The target was adenine phosphoribosyltransferase from Bacteroides fragilis.

Target sequence: MIMSKEKLIKSIREVPDFPIPGILFYDVTTLFKDSERLQELSDIMYEMYKDKGITKVVGIESRGFIMGPILATRLGAGFIPIRKPGKLPAETMEESYDKEYGKDTVQIHKDALNENDVVLLHDDLLATGGTMKAACNLVKKLHPKKVYVNFIIELKELNGKQVFENDQDVDIQSVLSL

Starting minibinder: MFKIVIWFFDTDEDNIAFAHNTLVAARIRYPNDPEVLALVRKYMQKFKEAEKGPFTFEKAEELFRNFLKELEEILASQ

Predicted complex (target, then binder):
């Protein structure tokens, strides 16, 4: 497991000074295009949740739509999208998380899940955490039995998990830390 | 360096997200530097105003470049 995570991190292309000087860009397309690394990532995420009784995987637009459906099929769960306002075609619920500039606003179909569901919320990246906090609050409005949160990558410096400090009922995990 | 992790660049959401992440990272790295904190507040407002219209990659790059330039000037003067 530790060696597999090391292989995944090494497969990510690092591009210094891109798109501008002073930025270190992590290009994860090199991980996804490598069939062995993609399978390893999928296996790791499956092993984290295979015994948790997940009935719905909820992916956040748009990068949560990459691994989210893959994980749903492996877990025998349904897949549900959370999208930005105005994108879903039926009746929705909405939630926002305020940050210093702007809001992270997300929507889900009102009929997406219910009290019989065990939910795995998924996105690719944990940075500051606001979007997932909004998504978590949104999913909780539909009263599932349990909410798990998963990210592929966490940017540790940004301490995004702190937005969940009062959500002790939520299990939050990341596969990789950068 | 400031870390960006994304698969694609050409959405307003991605441009807004990595702009925000960079400003937060700068505040975390220099928590007791009043000049840096003032610069972060200045650019938080600039991004807030830019978000009211189309927030393209080009606009995000412009604001980033200017932020990083001013940050380097502050740090070099200390």
């Amino acid at each position: 497991m530790i060696m597999s995570k090391e292989k995944l991190i090494k497969s990510i292309r690092e591009v210094p000074d891109f798109p501008i000087p002073g930025i270190l860009f992590y290009d994860v397309t090199t991980l996804f295009k490598d069939s062995e690394r993609l399978q390893e990532l999928s296996d790791i995420m499956y092993e984290m949740y295979k015994d948790k009784g997940i009935t719905k995987v909820v992916g956040i637009e748009s990068r949560g739509f990459i691994m989210g459906p893959i994980l749903a099929t492996r877990l025998g769960a349904g897949f549900i999208p959370i999208r930005k306002p105005g994108k879903l075609p039926a009746e929705t619920m909405e939630e926002s998380y305020d940050k210093e500039y702007g809001k992270d606003t997300v929507q889900i179909h009102k009929d997406a899940l219910n009290e019989n569901d065990v939910v795995l919320l998924h996105d690719d990246l944990l940075a500051t955490g606001g979007t997932m906090k909004a998504a978590c609050n949104l999913v909780k409005k539909l009263h599932p039995k349990k909410v798990y949160v998963n990210f592929i990558i966490e940017l540790k410096e940004l301490n995004g998990k702190q937005v969940f400090e009062n959500d002790q009922d939520v299990d939050i995990q990341s596969v990789l830390s950068l | 360096m400031f870390k960006i992790v994304i698969w694609f660049f050409d959405t307003d959401e991605d441009n807004i997200a990595f702009a925000h992440n960079t400003l937060v990272a700068a505040r975390i790295r220099y928590p007791n530097d009043p000049e840096v904190l003032a610069l972060v507040r200045k650019y938080m407002q600039k991004f807030k105003e830019a978000e009211k219209g189309p927030f393209t990659f080009e606009k995000a790059e412009e604001l980033f470049r200017n932020f990083l330039k001013e940050l380097e000037e502050i740090l070099a003067s200390q």

All structures and binding effects were predicted by computation rather than measured.

## Step 1: V24L

The binder's Val24, in helix 1, lay against target Thr128 and Leu158. According to the prediction, V24L made the binder worse at holding the target. No reliable pose emerged, but leucine may have been too long for this site.

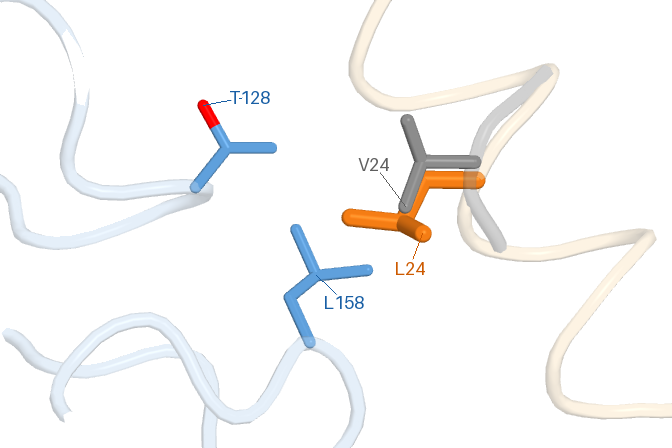
V24L beside Thr128 and Leu158, with the old side chain gray, the new one orange and target residues blue. Only one of the repeated predictions is pictured each time, with dashes for its possible hydrogen bonds; the description keeps to bonds found in a majority of the models.

## Step 2: K3M and V5I

In binder strand 1, Lys3 touched target Tyr26 and Leu178, while Val5 met target Tyr26, Leu125 and Ile153. The computed verdict on K3M with V5I was reduced binding. The variant's placement was uncertain, and neither edit could be blamed individually.

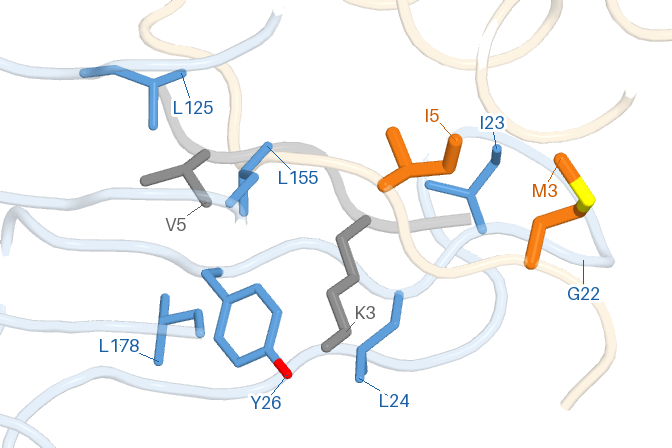
K3M and V5I, overlaid on the earlier pose, near target Tyr26, Leu125 and Leu178.

## Step 3: V5K

V5K placed lysine where valine had met target Tyr26, Leu125 and Ile153. The edit appeared detrimental to predicted binding. No dependable pose was obtained, though burying a charge among hydrophobic residues was a plausible cost.

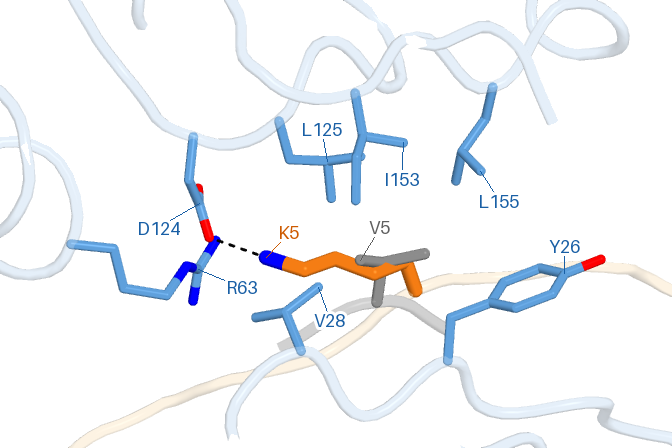
V5K near target Tyr26, Leu125 and Ile153.

## Step 4: V5W and F8N

V5W enlarged the same valine, and F8N replaced a binder loop residue without stable target contacts. The pair was flagged for lower predicted affinity. The pose was again unresolved; every replacement of Val5 had been larger, suggesting limited room, although only V5K was tested alone.

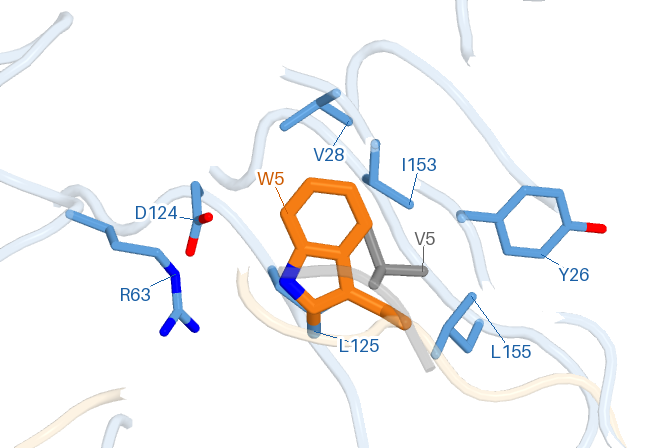
V5W near target Tyr26, Leu125 and Ile153.

## Step 5: I6G and I16Q

The binder's Ile6, in strand 1, grazed target Phe25, Tyr26 and Arg63, while Ile16 in helix 1 rested on target Tyr101 and made a backbone hydrogen bond to it. I6G with I16Q was predicted to hold the target better, and both were kept. Gly6 formed a backbone hydrogen bond with target Tyr26; Gln16 retained its bond but lost the packing. Removing a branched side chain may have let the strands pair more closely, though neither edit was isolated.

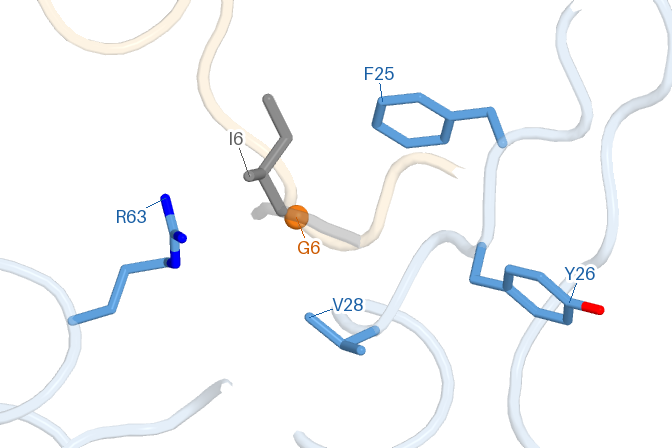
I6G near target Phe25, Tyr26, Val28 and Arg63.

## Step 6: N21I

The binder's Asn21, in helix 1, contacted target Leu158. The modelled verdict on N21I was weaker binding than the best design so far. Isoleucine reached target Ala127 as well as Leu158, so the contacts did not explain the loss.

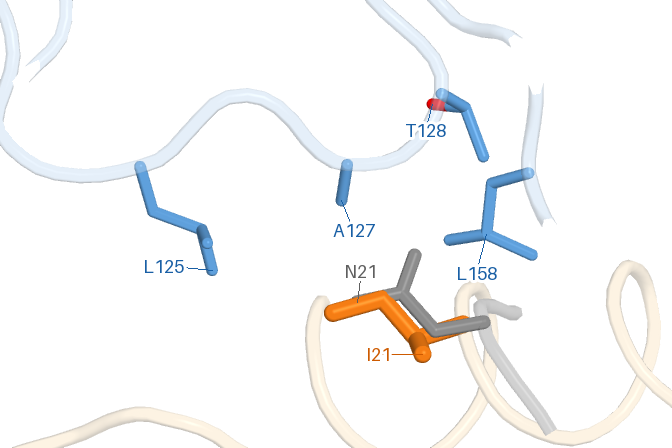
N21I near target Ala127 and Leu158.

## Step 7: E61T and F64M

In binder helix 3, Glu61 touched target Ile20, and Phe64 touched target Ile20 and Ile23. E61T with F64M appeared highly beneficial to predicted binding and was carried forward.

Thr61 lay against target Pro19 and Ile20, while Met64 only brushed Ile20. Binder Phe18 and Leu68 gained contacts with this loop, and binder Trp7 hydrogen-bonded to target Asp124, although helix 1 lost backbone bonds to target Tyr101 and packing against Glu157. Shedding a charge and a rigid ring together may have let the hydrophobic loop settle against the binder.

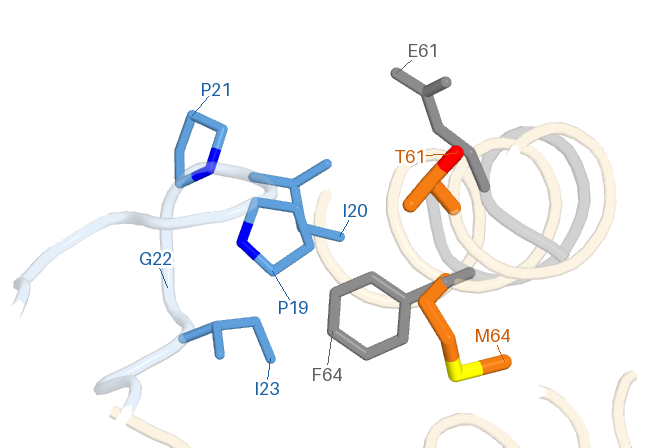
E61T and F64M beside target Pro19, Ile20 and Ile23.

## Step 8: M1I and N21F

The binder's terminal Met1 spanned target Pro16, Asp17, Gly22, Ile23 and Leu24, and its Asn21 met target Leu158. With M1I and N21F, predicted affinity fell sharply. Ile1 kept only Gly22 and Leu24, Phe21 added target Ala127 and Thr128, and binder Trp7 lost its hydrogen bond. Given N21I, a bulky hydrophobe at position 21 was a reasonable but unproven suspect.

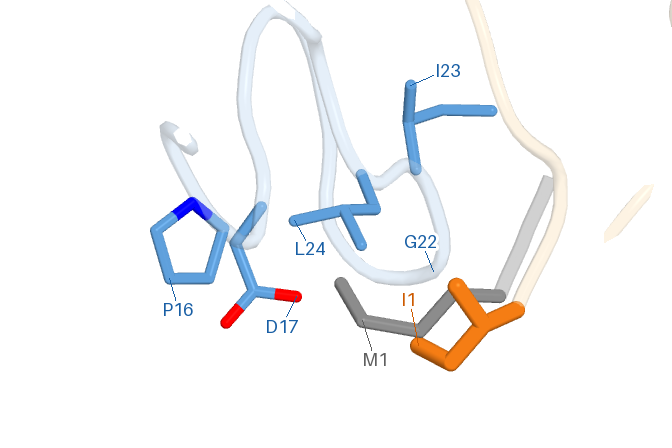
M1I near target Pro16, Gly22 and Leu24.

## Step 9: Q45R

The binder's Gln45, in helix 2, had no lasting target contact. Q45R was predicted to hold the target no better or worse and was set aside. Arginine likewise found no steady partner, probably because the position lay outside the interface.

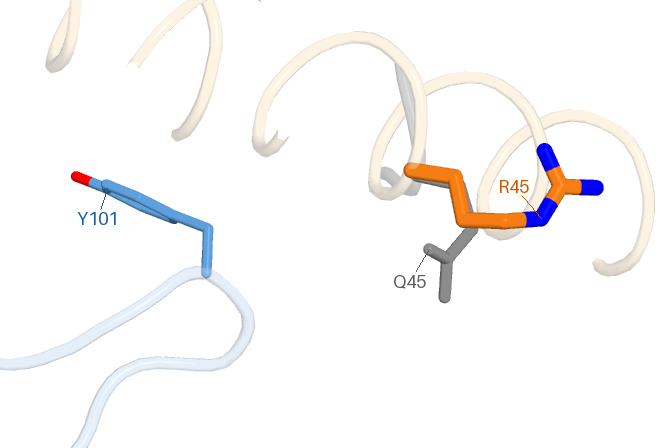
Q45R with target Tyr101.

## Step 10: M1N and F8H

M1N replaced the methionine lying across target Pro16, Asp17 and Gly22 to Leu24, and F8H changed the unengaged binder loop residue. The computed verdict was essentially unchanged binding, and neither was kept. Asn1 lost Pro16 and Asp17, while His8 grazed target Phe25. Binder Gln16 gained packing against target Tyr101, perhaps offsetting the loss of Trp7's hydrogen bond.

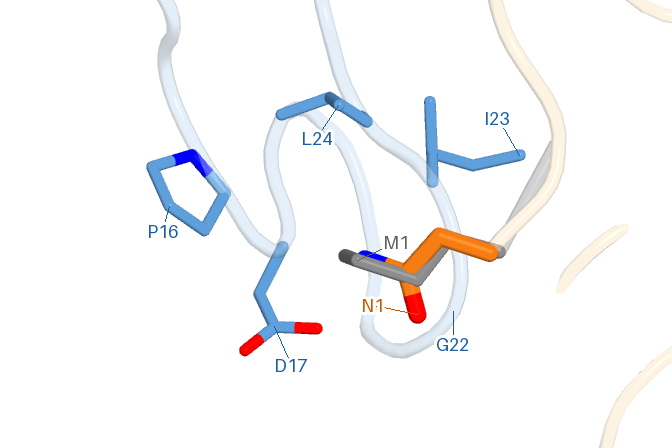
M1N near target Gly22, Ile23 and Leu24.

## Step 11: R65L and L68S

In binder helix 3, Arg65 contacted target Ile20, and Leu68 covered target Ile20, Gly22 and Ile23. R65L with L68S appeared harmful to modelled binding. Leu65 still met Ile20, but Ser68 only skimmed target Ile20 and Pro21, and the Trp7 hydrogen bond and packing against target Lys84 disappeared. Lost hydrophobic cover at position 68 was a likely cause, though not isolated.

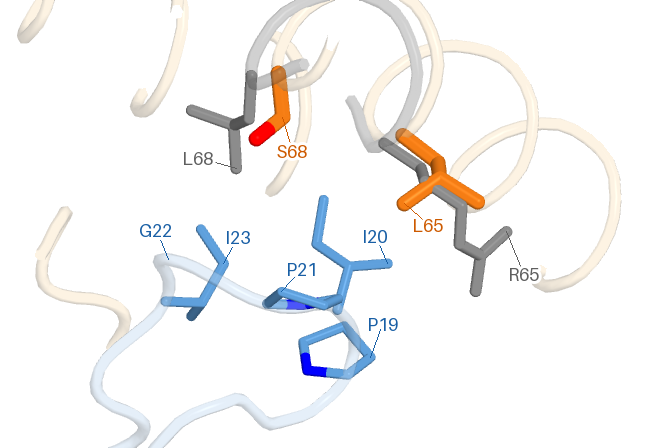
R65L and L68S beside target Ile20, Pro21 and Ile23.

## Step 12: D14Y

The binder's Asp14, in helix 1, formed a salt bridge with target Arg63. D14Y registered a drop in predicted affinity. Tyrosine leaned on target Phe25 instead, and new helix 1 contacts elsewhere apparently could not replace the charge pair.

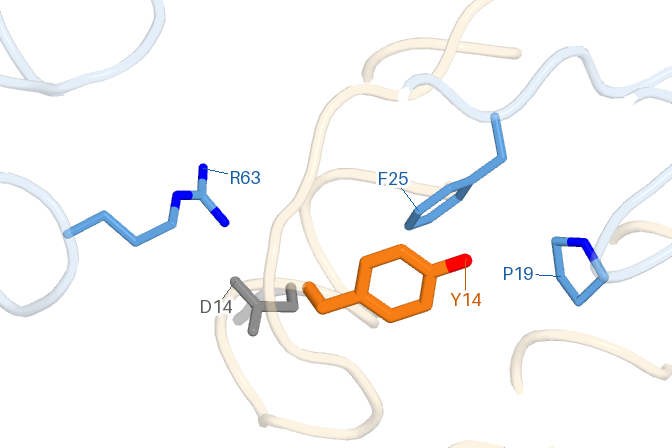
D14Y near target Phe25 and Arg63.

## Step 13: M1S

M1S shortened the methionine that touched target Pro16, Asp17 and Gly22 to Leu24. According to the prediction, the binder held the target about as well, and Met1 stayed. Serine made only glancing contacts, so methionine's packing seemed dispensable, or was offset by gains at target Glu100 and Tyr101.

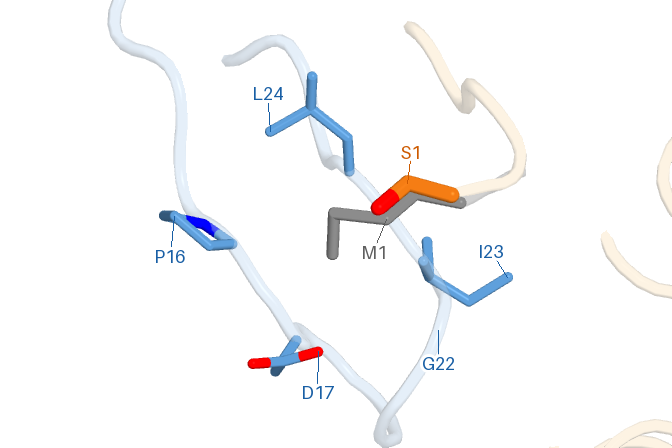
M1S near target Gly22, Ile23 and Leu24.

## Step 14: E51V

The binder's Glu51, in helix 2, scarcely reached target Tyr101. The computed verdict on E51V was improved binding, and it joined the best design so far. Binder Val51 and Gln16 now packed against Tyr101, and His20 hydrogen-bonded to target Glu100, although Gly6 lost a backbone bond to target Val28. Valine probably suited the aromatic ring better than a carboxylate had.

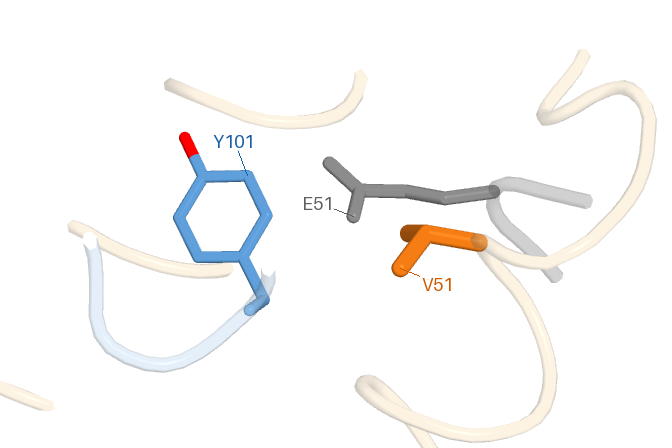
E51V beside target Tyr101.

## Step 15: M44L and M64I

The binder's Met44, in helix 2, rested on target Glu100, and its Met64 brushed target Ile20. M44L with M64I appeared inconsequential for predicted binding and was not retained. Leu44 preserved its contact, and the bond between binder Gly6 and target Val28 returned. Ile64 engaged Ile20 as binder Leu68 left it, possibly an even exchange.

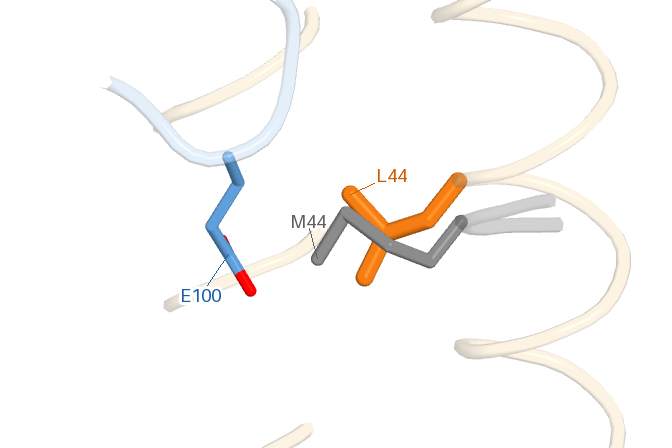
M44L beside target Glu100.

## Step 16: I4L and F8G

In binder strand 1, Ile4 touched target Ile23 and Phe25 and paired through its backbone with Leu24 and Tyr26; binder Phe8 remained unengaged. I4L with F8G raised predicted affinity, and both were adopted.

Leu4 kept the same contacts, and Gly8 grazed Phe25. Binder Gly6 regained its bond to target Val28, Lys3 reached target Leu155 and Phe9 reached target Phe18, while Trp7 lost target Val28, Phe32 and Asp124. A more flexible loop may have eased strand pairing, but the edits were not separated.

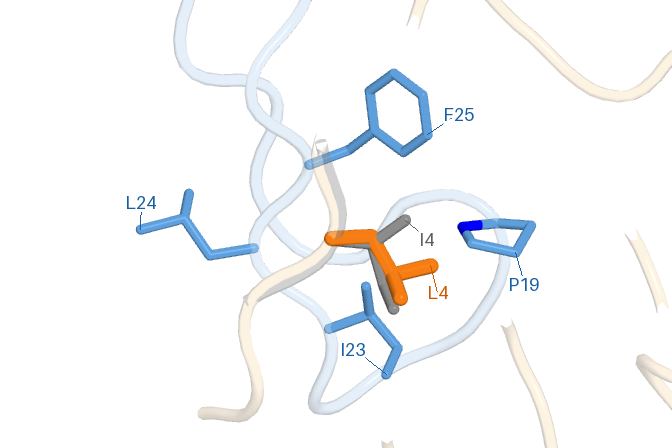
I4L near target Ile23, Leu24 and Phe25.

## Step 17: Q16Y and H20M

In binder helix 1, Gln16 and His20 both touched target Tyr101, and His20 also packed against and hydrogen-bonded to target Glu100. Q16Y with H20M was predicted to loosen the binder's hold. Both new residues met Tyr101, but binder positions 20 and 44 lost Glu100, plausibly because methionine could not replace histidine's hydrogen bond.

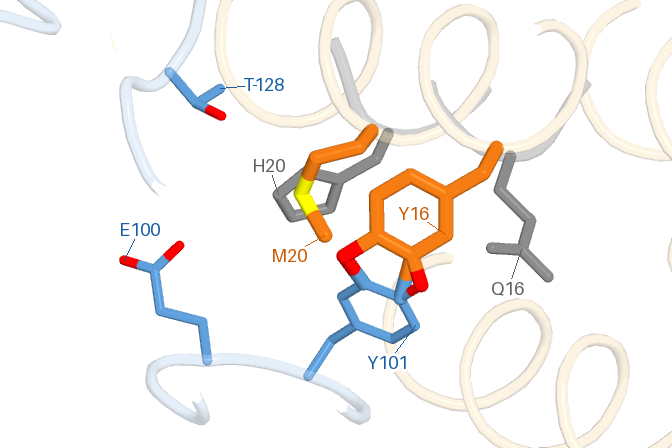
Q16Y and H20M near target Glu100, Tyr101 and Thr128.

## What the predictions favored

The best design overall came from step 16 and carried I4L, I6G, F8G, I16Q, E51V, E61T and F64M. It was predicted to bind far better than the start, with a confidently modelled interface.

Final sequence: MFKLVGWGFDTDEDNQAFAHNTLVAARIRYPNDPEVLALVRKYMQKFKEAVKGPFTFEKATELMRNFLKELEEILASQ

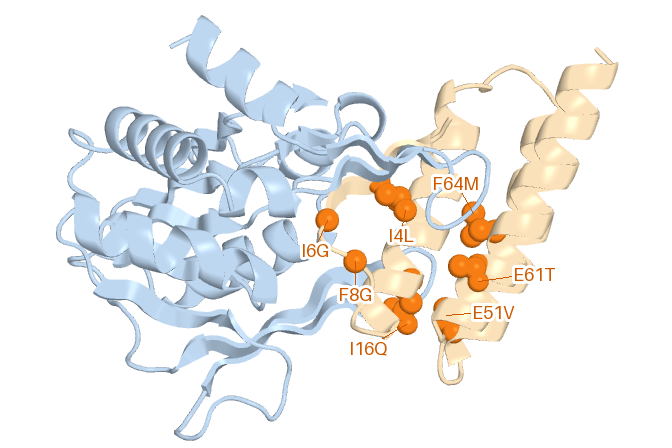
The final complex, with the target pale blue, the binder pale orange and side chains that differ from the start as orange spheres.

The predictions favored a binder strand whose residues 2, 4 and 6 paired with the target backbone from Gly22 to Val28, with compact valine at 5, leucine at 4 and glycines at 6 and 8, the last three supported only by paired edits. The target loop around Pro19 and Ile20 suited largely nonpolar cover from binder Phe18, Phe57, Thr61 and Leu68. Target Tyr101 preferred hydrophobic valine at position 51, while target Arg63 and Glu100 suited the binder's acidic Asp14 and hydrogen-bonding His20, respectively.

Binder positions 1, 44 and 45 tolerated some change. Predicted binding suffered in variants with larger residues at 5 or 24, bulky hydrophobes at 21, serine at 68, or loss of the polar partners at 14 and 20.